Client: The target is a bacterial helix-turn-helix type 11 domain-containing protein, possibly just one domain of it: MLWEEEVARLRQGEYEQRVWQVFSILQRHRSGLREQEIAEMLGWHRRSVNNYLHELEDQNRAYREGWLWFAE

The starting design is an 88-residue minibinder: SLSPEQRARLKEAALAAIAALGESRALRQHREVVLDPNASDEDLIGTAHNLVEFSEEKMKTDPARAGIYEGNIRALRRLLEEVRRSSQ

In silico complex, binder last:
């Protein structure tokens, strides 16, 4: 039980760090980025990047127009 | 890296393309990049590539003005090719 709780907490911290990394990349690329470009820059799967981008969108820290993502 | 002349040419072509495309959040953001004298070369080049694709997409929904979009696409692609060659 405690071990499982500690693992879950570490996983949540890692998730939040990855979301932040995606946000940071969007901030540095003001012309916007495609999901694929972000995945290539970070070496992550597109599905994971898509999840992080939608988390940022839910937080009002990113938006999408067409195929491009932008930092708010 | 882009010379000041290359930056000026890209910005001029980008503004023409943006003006033809209309309004959106993305177009407003690209206009802000183009008008920023401190915008990075990477952001300007990325902006030019995006405007080509926006213009190609716009032709599908506004064929009556296709000549305008085609002209802007041609101008942007010519500049992007010149920049590509000068960086090699």
């Amino acid at each position: 039980m405690l071990w499982e709780e500690e693992v879950a907490r570490l996983r949540q911290g890692e998730y939040e760090q990855r979301v932040w990394q995606v946000f940071s990349i969007l901030q540095r690329h003001r012309s916007g980025l495609r999901e694929q470009e972000i995945a290539e820059m970070l070496g992550w799967h597109r599905r994971s990047v898509n999840n992080y981008l939608h988390e940022l969108e839910d937080q009002n820290r990113a938006y999408r127009e067409g195929w491009l993502w932008f930092a708010e | 890296s882009l010379s000041p002349e290359q930056r000026a040419r890209l910005k001029e072509a980008a503004l023409a393309a943006i003006a033809a495309l209309g309004e959106s959040r993305a177009l407003r953001q690209h206009r802000e990049v183009v008008l920023d004298p401190n915008a990075s070369d990477e952001d300007l080049i990325g902006t030019a590539h995006n405007l080509v694709e926006f213009s190609e997409e716009k032709m599908k929904t506004d064929p009556a003005r296709a000549g305008i979009y085609e002209g802007n696409i041609r101008a942007l692609r010519r500049l992007l090719e010149e920049v590509r060659r000068s960086s090699q």

Where do they meet?

Consultant: Mainly binder helices 2 and 3 lie against the target's loop residues R30, S31, R34 and W67 and strand residues Y63, E65, L68 and F70, with E72 also involved. All structures and binding effects here are computed, not measured.

Client: The first round puts E53W into binder helix 3. What happens?

Consultant: Predicted affinity falls. E53 forms a salt bridge with target R34 and rests against target W67. Tryptophan removes the charge and adds bulk, either of which may hurt, but the variant cannot be placed reliably.

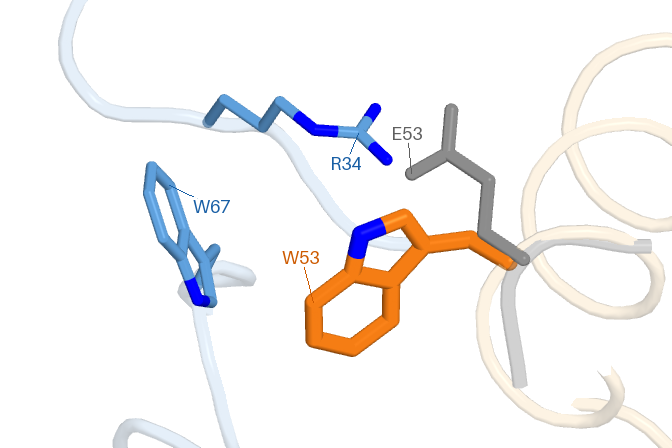
E53W is shown with the old side chain gray, the new one orange, and target R34 and W67 blue. The close-ups each come from a single predicted structure, whose polar contacts are dashed; the text follows the consensus of the predictions, so the two can differ.

Client: What about L27M, in helix 2?

Consultant: Predicted affinity holds about level, so leucine stays. Neither side chain keeps steady contact with the target. Binder D43 loses its hydrogen bond to the target R30 backbone, at no evident cost.

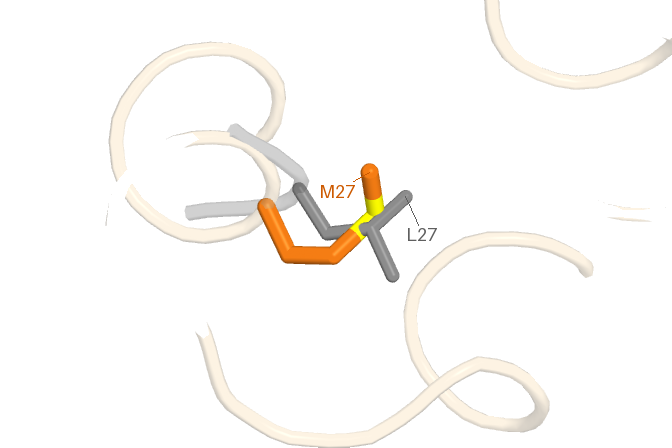
L27M is shown with no target residue close enough to draw.

Client: And T47I, in helix 3?

Consultant: Predicted affinity rises, and this becomes the working design. Threonine only grazes target S31, whereas the larger isoleucine settles against it, probably improving the fit. Elsewhere, binder Q29 gains a hydrogen bond to target Y63, while binder H30 loses one to the target S31 backbone.

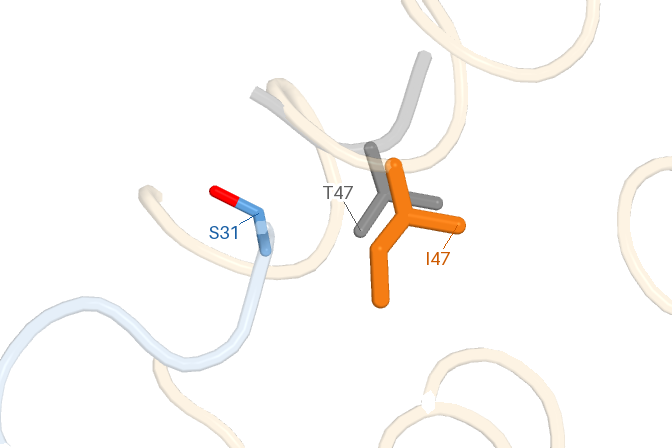
T47I is shown beside target S31.

Client: How does R25Y in helix 2 fare with D43S in helix 3?

Consultant: Predicted affinity falls sharply, and no dependable binding arrangement emerges. R25 pairs with target E72, lies against Y63 and makes backbone hydrogen bonds with Y63 and E65. Binder D43 hydrogen-bonds to the target R30 backbone. Tyrosine lacks the charge and serine may lack the reach, but their effects cannot be separated.

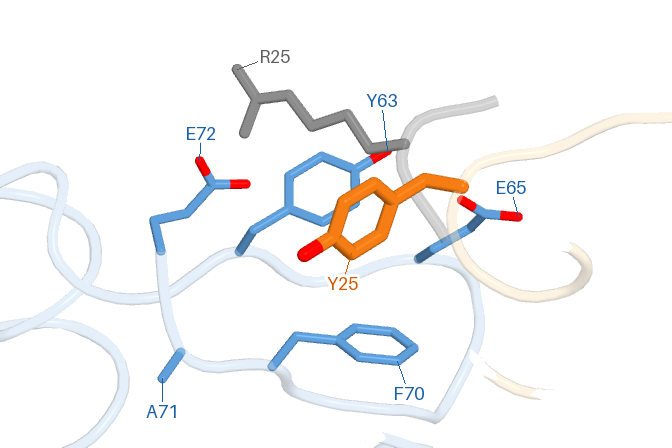
R25Y is shown with target Y63, E65, F70, A71 and E72.

Client: What does R25P do alone?

Consultant: It lowers predicted affinity. Proline keeps the packing and backbone hydrogen bond with target Y63, but loses the bond to E65 and the salt bridge to E72. That fits a residue with neither a backbone NH nor a positive charge.

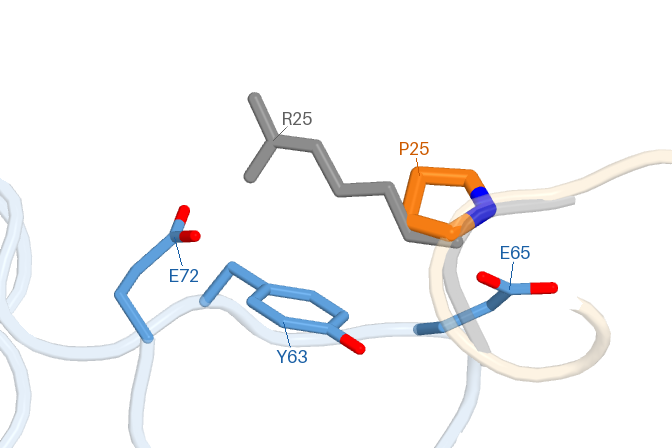
R25P is shown with target Y63, E65 and E72.

Client: Further along helix 2, what about V33Q?

Consultant: The fall in predicted affinity is large. Valine sits against target R30, whose long side chain offers some nonpolar surface. A longer, polar glutamine may suit that spot poorly, though its contacts are too uncertain to describe.

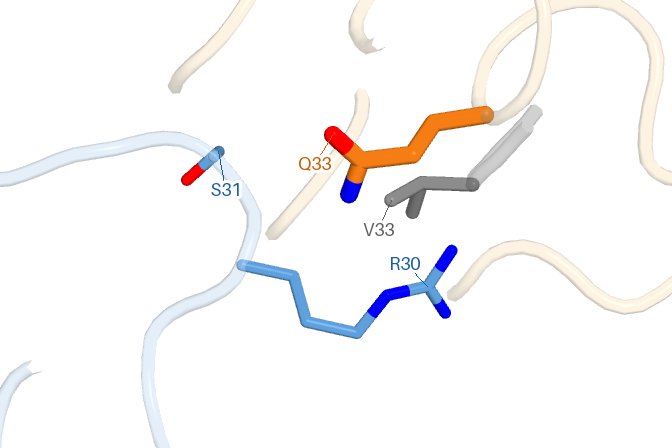
V33Q is shown beside target R30 and S31.

Client: And next door, E32W?

Consultant: Predicted affinity falls. E32 only brushes target R30, and tryptophan finds no lasting contact, so the contacts explain little. Losing a negative charge near that arginine might contribute.

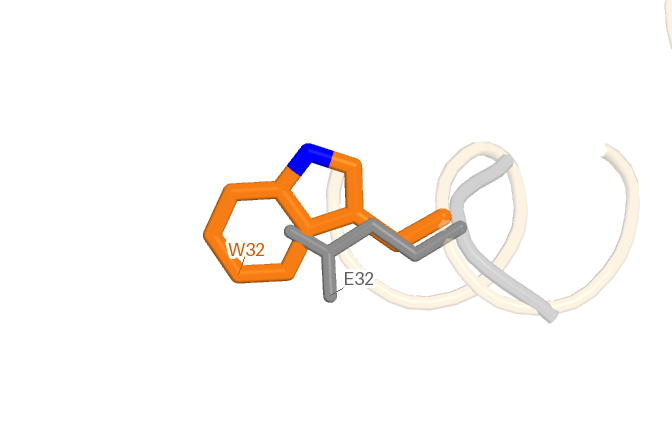
E32W is shown with no target residue within drawing range.

Client: What comes of Q29W, on the same helix?

Consultant: Predicted affinity drops steeply, leaving no trustworthy model of the complex. Q29 hydrogen-bonds to target Y63 and the R30 backbone while lying against F70. A rigid, bulky indole probably cannot reproduce those links in the same space.

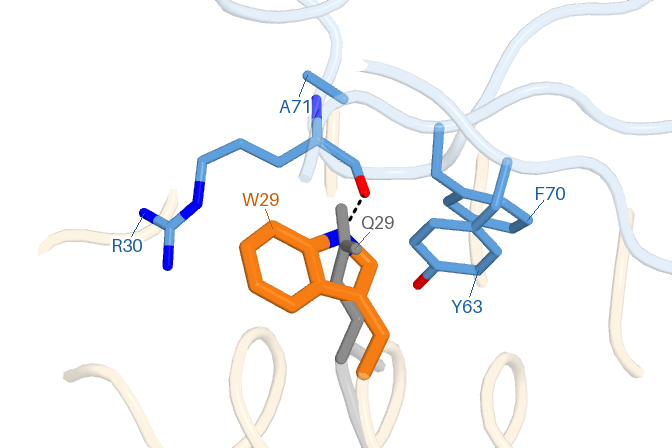
Q29W is shown among target R30, Y63, F70 and A71.

Client: Suppose a round combines R25P with Q29R?

Consultant: Predicted affinity falls, and the binder's placement is uncertain. The pair puts at risk both R25's salt bridge to target E72 and Q29's hydrogen bonds. Proline is already unfavorable alone, so this says little about arginine at 29.

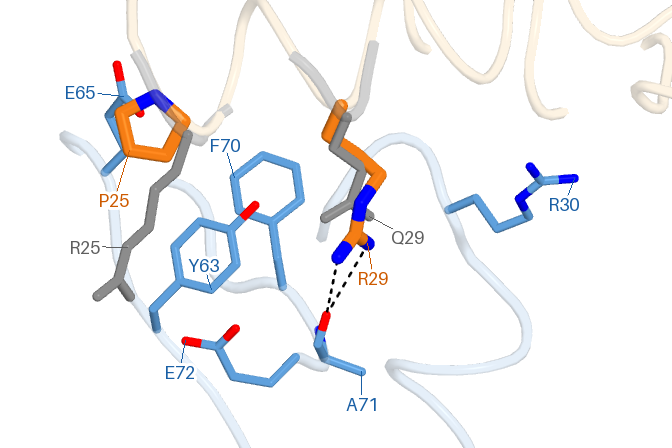
Q29R and R25P are shown with target R30, Y63, E65, F70, A71 and E72.

Client: What about H30Y, also in binder helix 2?

Consultant: Predicted affinity rises greatly, and H30Y joins T47I in the working design. Like histidine, tyrosine lies against target S31 and F70, but it also restores the hydrogen bond to the S31 backbone. Its longer, hydroxyl-tipped ring plausibly serves packing and bonding together. Binder D43 also gains a salt bridge with target R30.

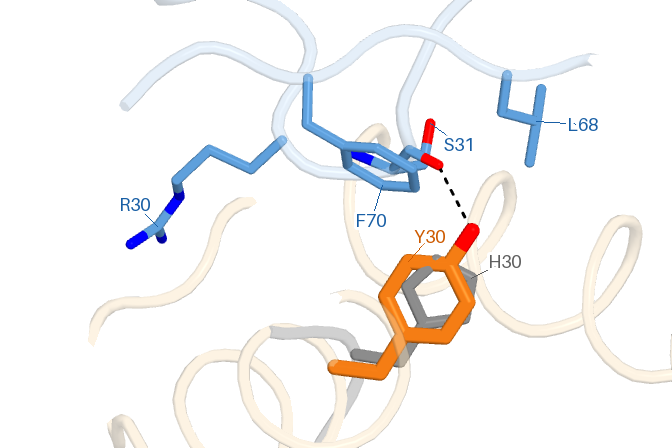
Binder H30Y is shown with target R30, S31, L68 and F70.

Client: How do D43Y and F54M do together, both in helix 3?

Consultant: They bring a large fall in predicted affinity. Y43 keeps the backbone bond and packing with target R30 and reaches S31, but loses the salt bridge. F54 rests on target W67 and L68, which methionine hardly reaches. Binder V33 and D36 also lose their contacts with target R30. Two patches seem weakened, so neither mutation takes sole blame.

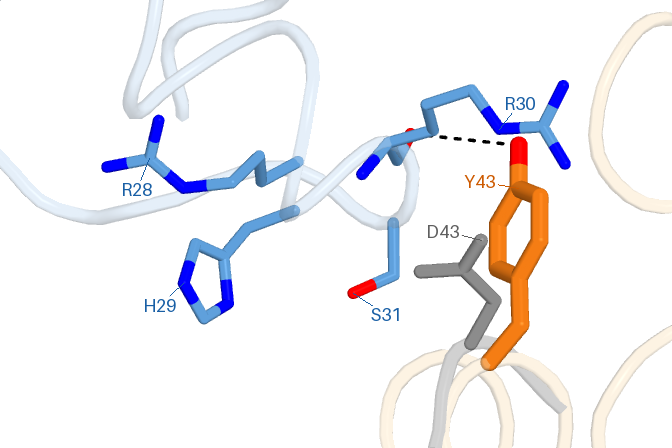
D43Y is shown with target R28, H29, R30 and S31.

Client: And L27M with I47T, which restores the original threonine?

Consultant: Predicted affinity rises, and both enter the working design. The contacts do not explain it: M27 loses leucine's faint touch on target E65, T47 merely skims target S31, and binder D43 loses its salt bridge. Earlier, L27M is neutral and isoleucine helps, so these effects may depend on each other or on binder Y30.

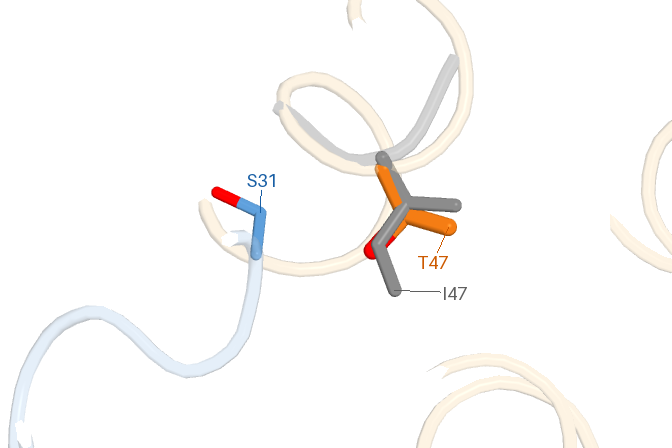
I47T is shown beside target S31.

Client: What does F54D do?

Consultant: Predicted affinity falls heavily, with no convincing docked arrangement. Phenylalanine covers the nonpolar side chains of target W67 and L68. A short, charged aspartate would likely leave that packing unfilled and be costly to bury.

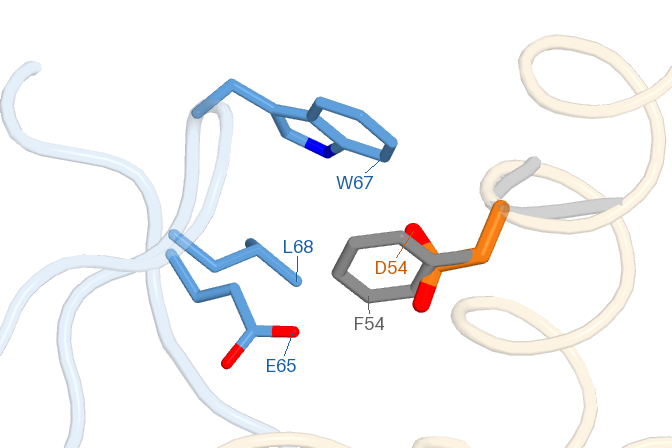
F54D, laid onto the earlier design's pose, is shown with target E65, W67 and L68.

Client: How about D43W with T47E?

Consultant: There is a steep fall in predicted affinity, and the new contacts cannot be trusted. D43 nestles against target R30 and bonds to its backbone, while T47 just reaches S31. Two larger side chains may crowd this target loop, though neither is tested alone.

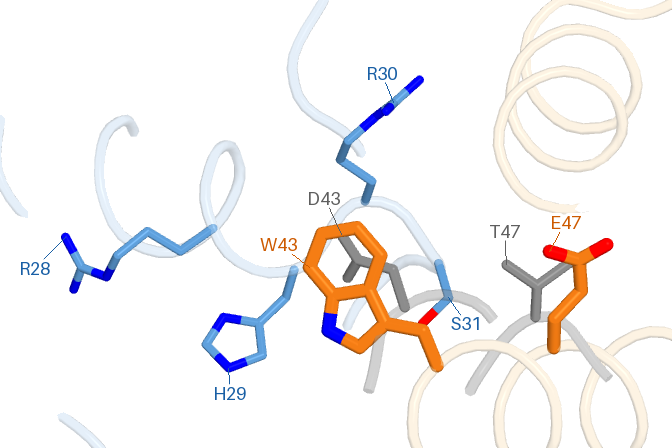
D43W and T47E are shown with target R28, H29, R30 and S31.

Client: And V33E with E53F?

Consultant: Predicted affinity falls a long way, and how the variant would sit is unclear. V33 leans on target R30, while E53 pairs with target R34 and now hydrogen-bonds to W67 as well as touching it. Putting charge at a packing position while removing it from a salt bridge could hurt at either site.

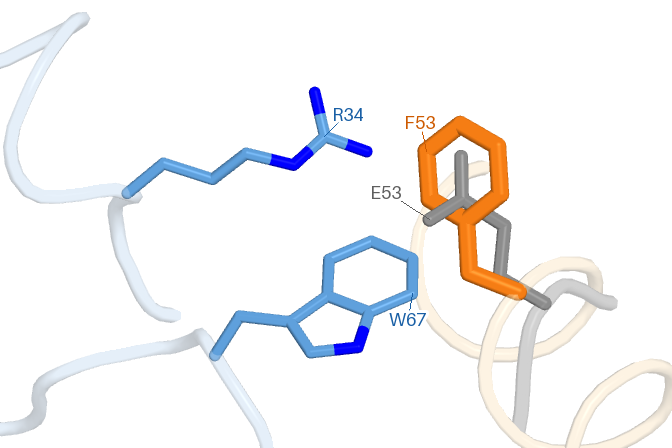
E53F is shown with target R34 and W67.

Client: What if the mutation is E53D?

Consultant: Predicted affinity is essentially unchanged, and glutamate stays. The shorter aspartate keeps the salt bridge to target R34 but gives up the contacts with W67. That suggests the charge matters most here, consistent with E53W.

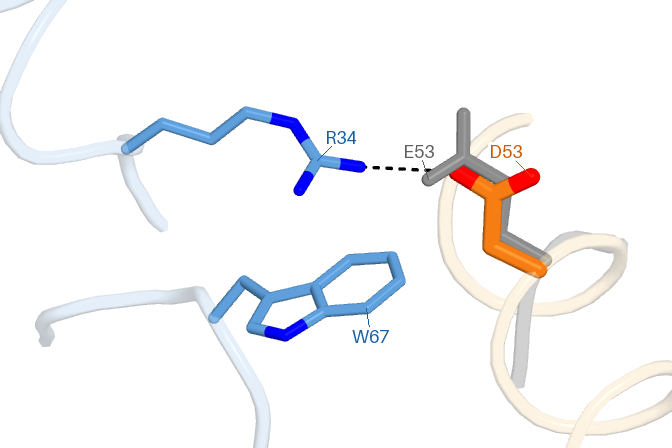
E53D is shown beside target R34 and W67.

Client: What about E70A, in binder helix 4?

Consultant: Predicted affinity barely moves, and the mutation is not kept. Neither glutamate nor alanine engages the target consistently, so there seems little to gain or lose.

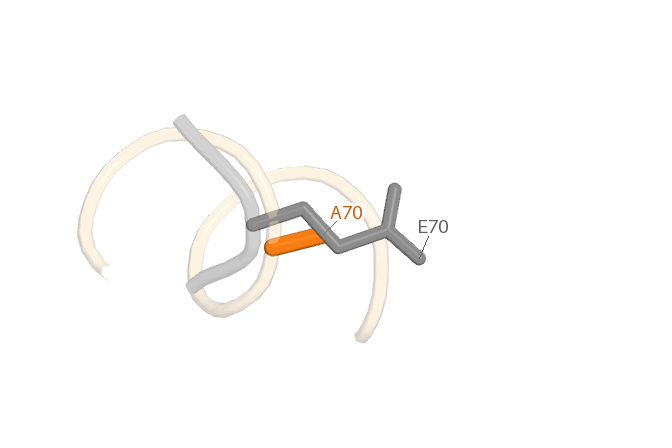
Binder E70A is shown with no target residue near enough to include.

Client: How does the binder fare with Y30W and N50S?

Consultant: Predicted affinity stays about the same, so the working design stands. W30 keeps tyrosine's contacts and adds packing against target L68. In helix 3, S50 keeps asparagine's hydrogen bond to the target S31 backbone but loses contact with L68. The gain and loss may offset each other.

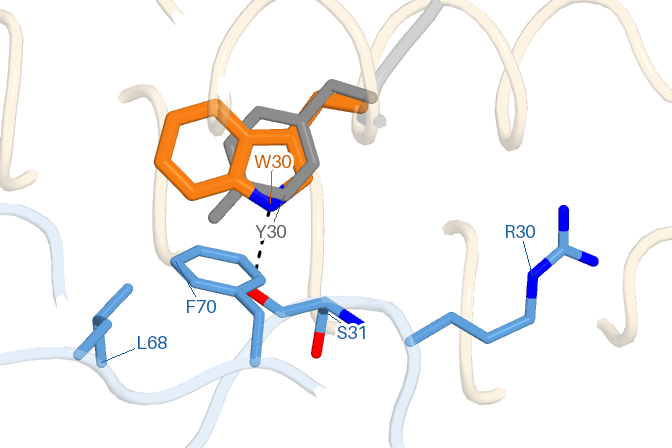
Binder Y30W is shown with target R30, S31, L68 and F70.

Client: And N50L?

Consultant: Predicted affinity falls sharply, and no reliable pose is found. N50 touches target L68 and hydrogen-bonds to the S31 backbone. Leucine is similar in size, but its side chain cannot make that bond. Since serine keeps it and is tolerated alongside Y30W, the polar link probably matters.

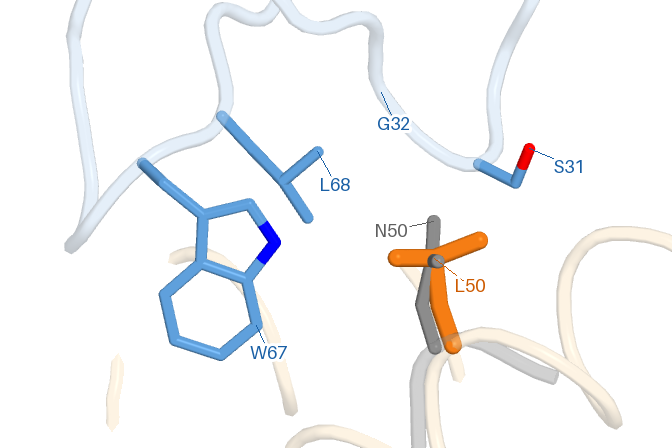
N50L is shown with target S31, G32, W67 and L68.

Client: Which design comes out best overall?

Consultant: The one carrying L27M and H30Y, with position 47 back to threonine. Its predicted affinity is far above the start's, and its interface is modelled with confidence. Its sequence is: SLSPEQRARLKEAALAAIAALGESRAMRQYREVVLDPNASDEDLIGTAHNLVEFSEEKMKTDPARAGIYEGNIRALRRLLEEVRRSSQ

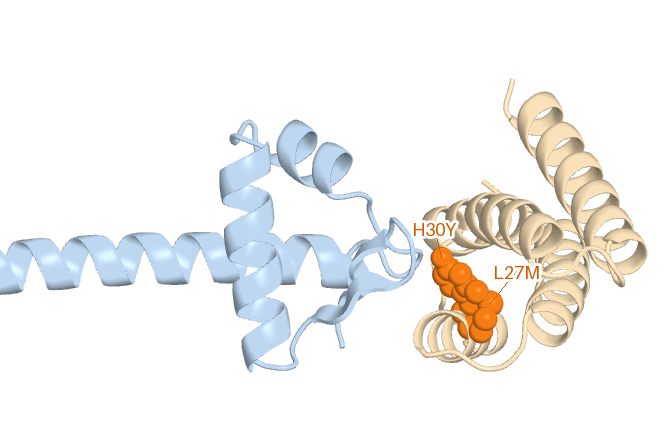
The whole final complex is shown with the target pale blue, the binder pale orange, and side chains that differ from the start as orange spheres.

Client: So what does this target want from a binder?

Consultant: The predictions favor hydrogen bonds to the backbone of target R30 and S31, supplied by binder Q29, Y30, D43 and N50. The clearest gain is tyrosine at 30, which combines that bond with packing against target F70. Tryptophan there is comparable when paired with S50.

Around this center, they favor a compact nonpolar V33 against target R30 and an aromatic F54 over target W67 and L68. They also favor matched charges: binder R25 for target E72, and either acidic residue at 53 for target R34. Binder D36 pairs with target R30, and binder S24 and A26 bond to target E65, though none of these three is varied.

The predictions argue against bulky aromatics at binder 29, 32 or 53, proline at 25, glutamine at 33, leucine at 50 and aspartate at 54. Replacing D43 also looks risky, although that evidence comes only from paired mutations.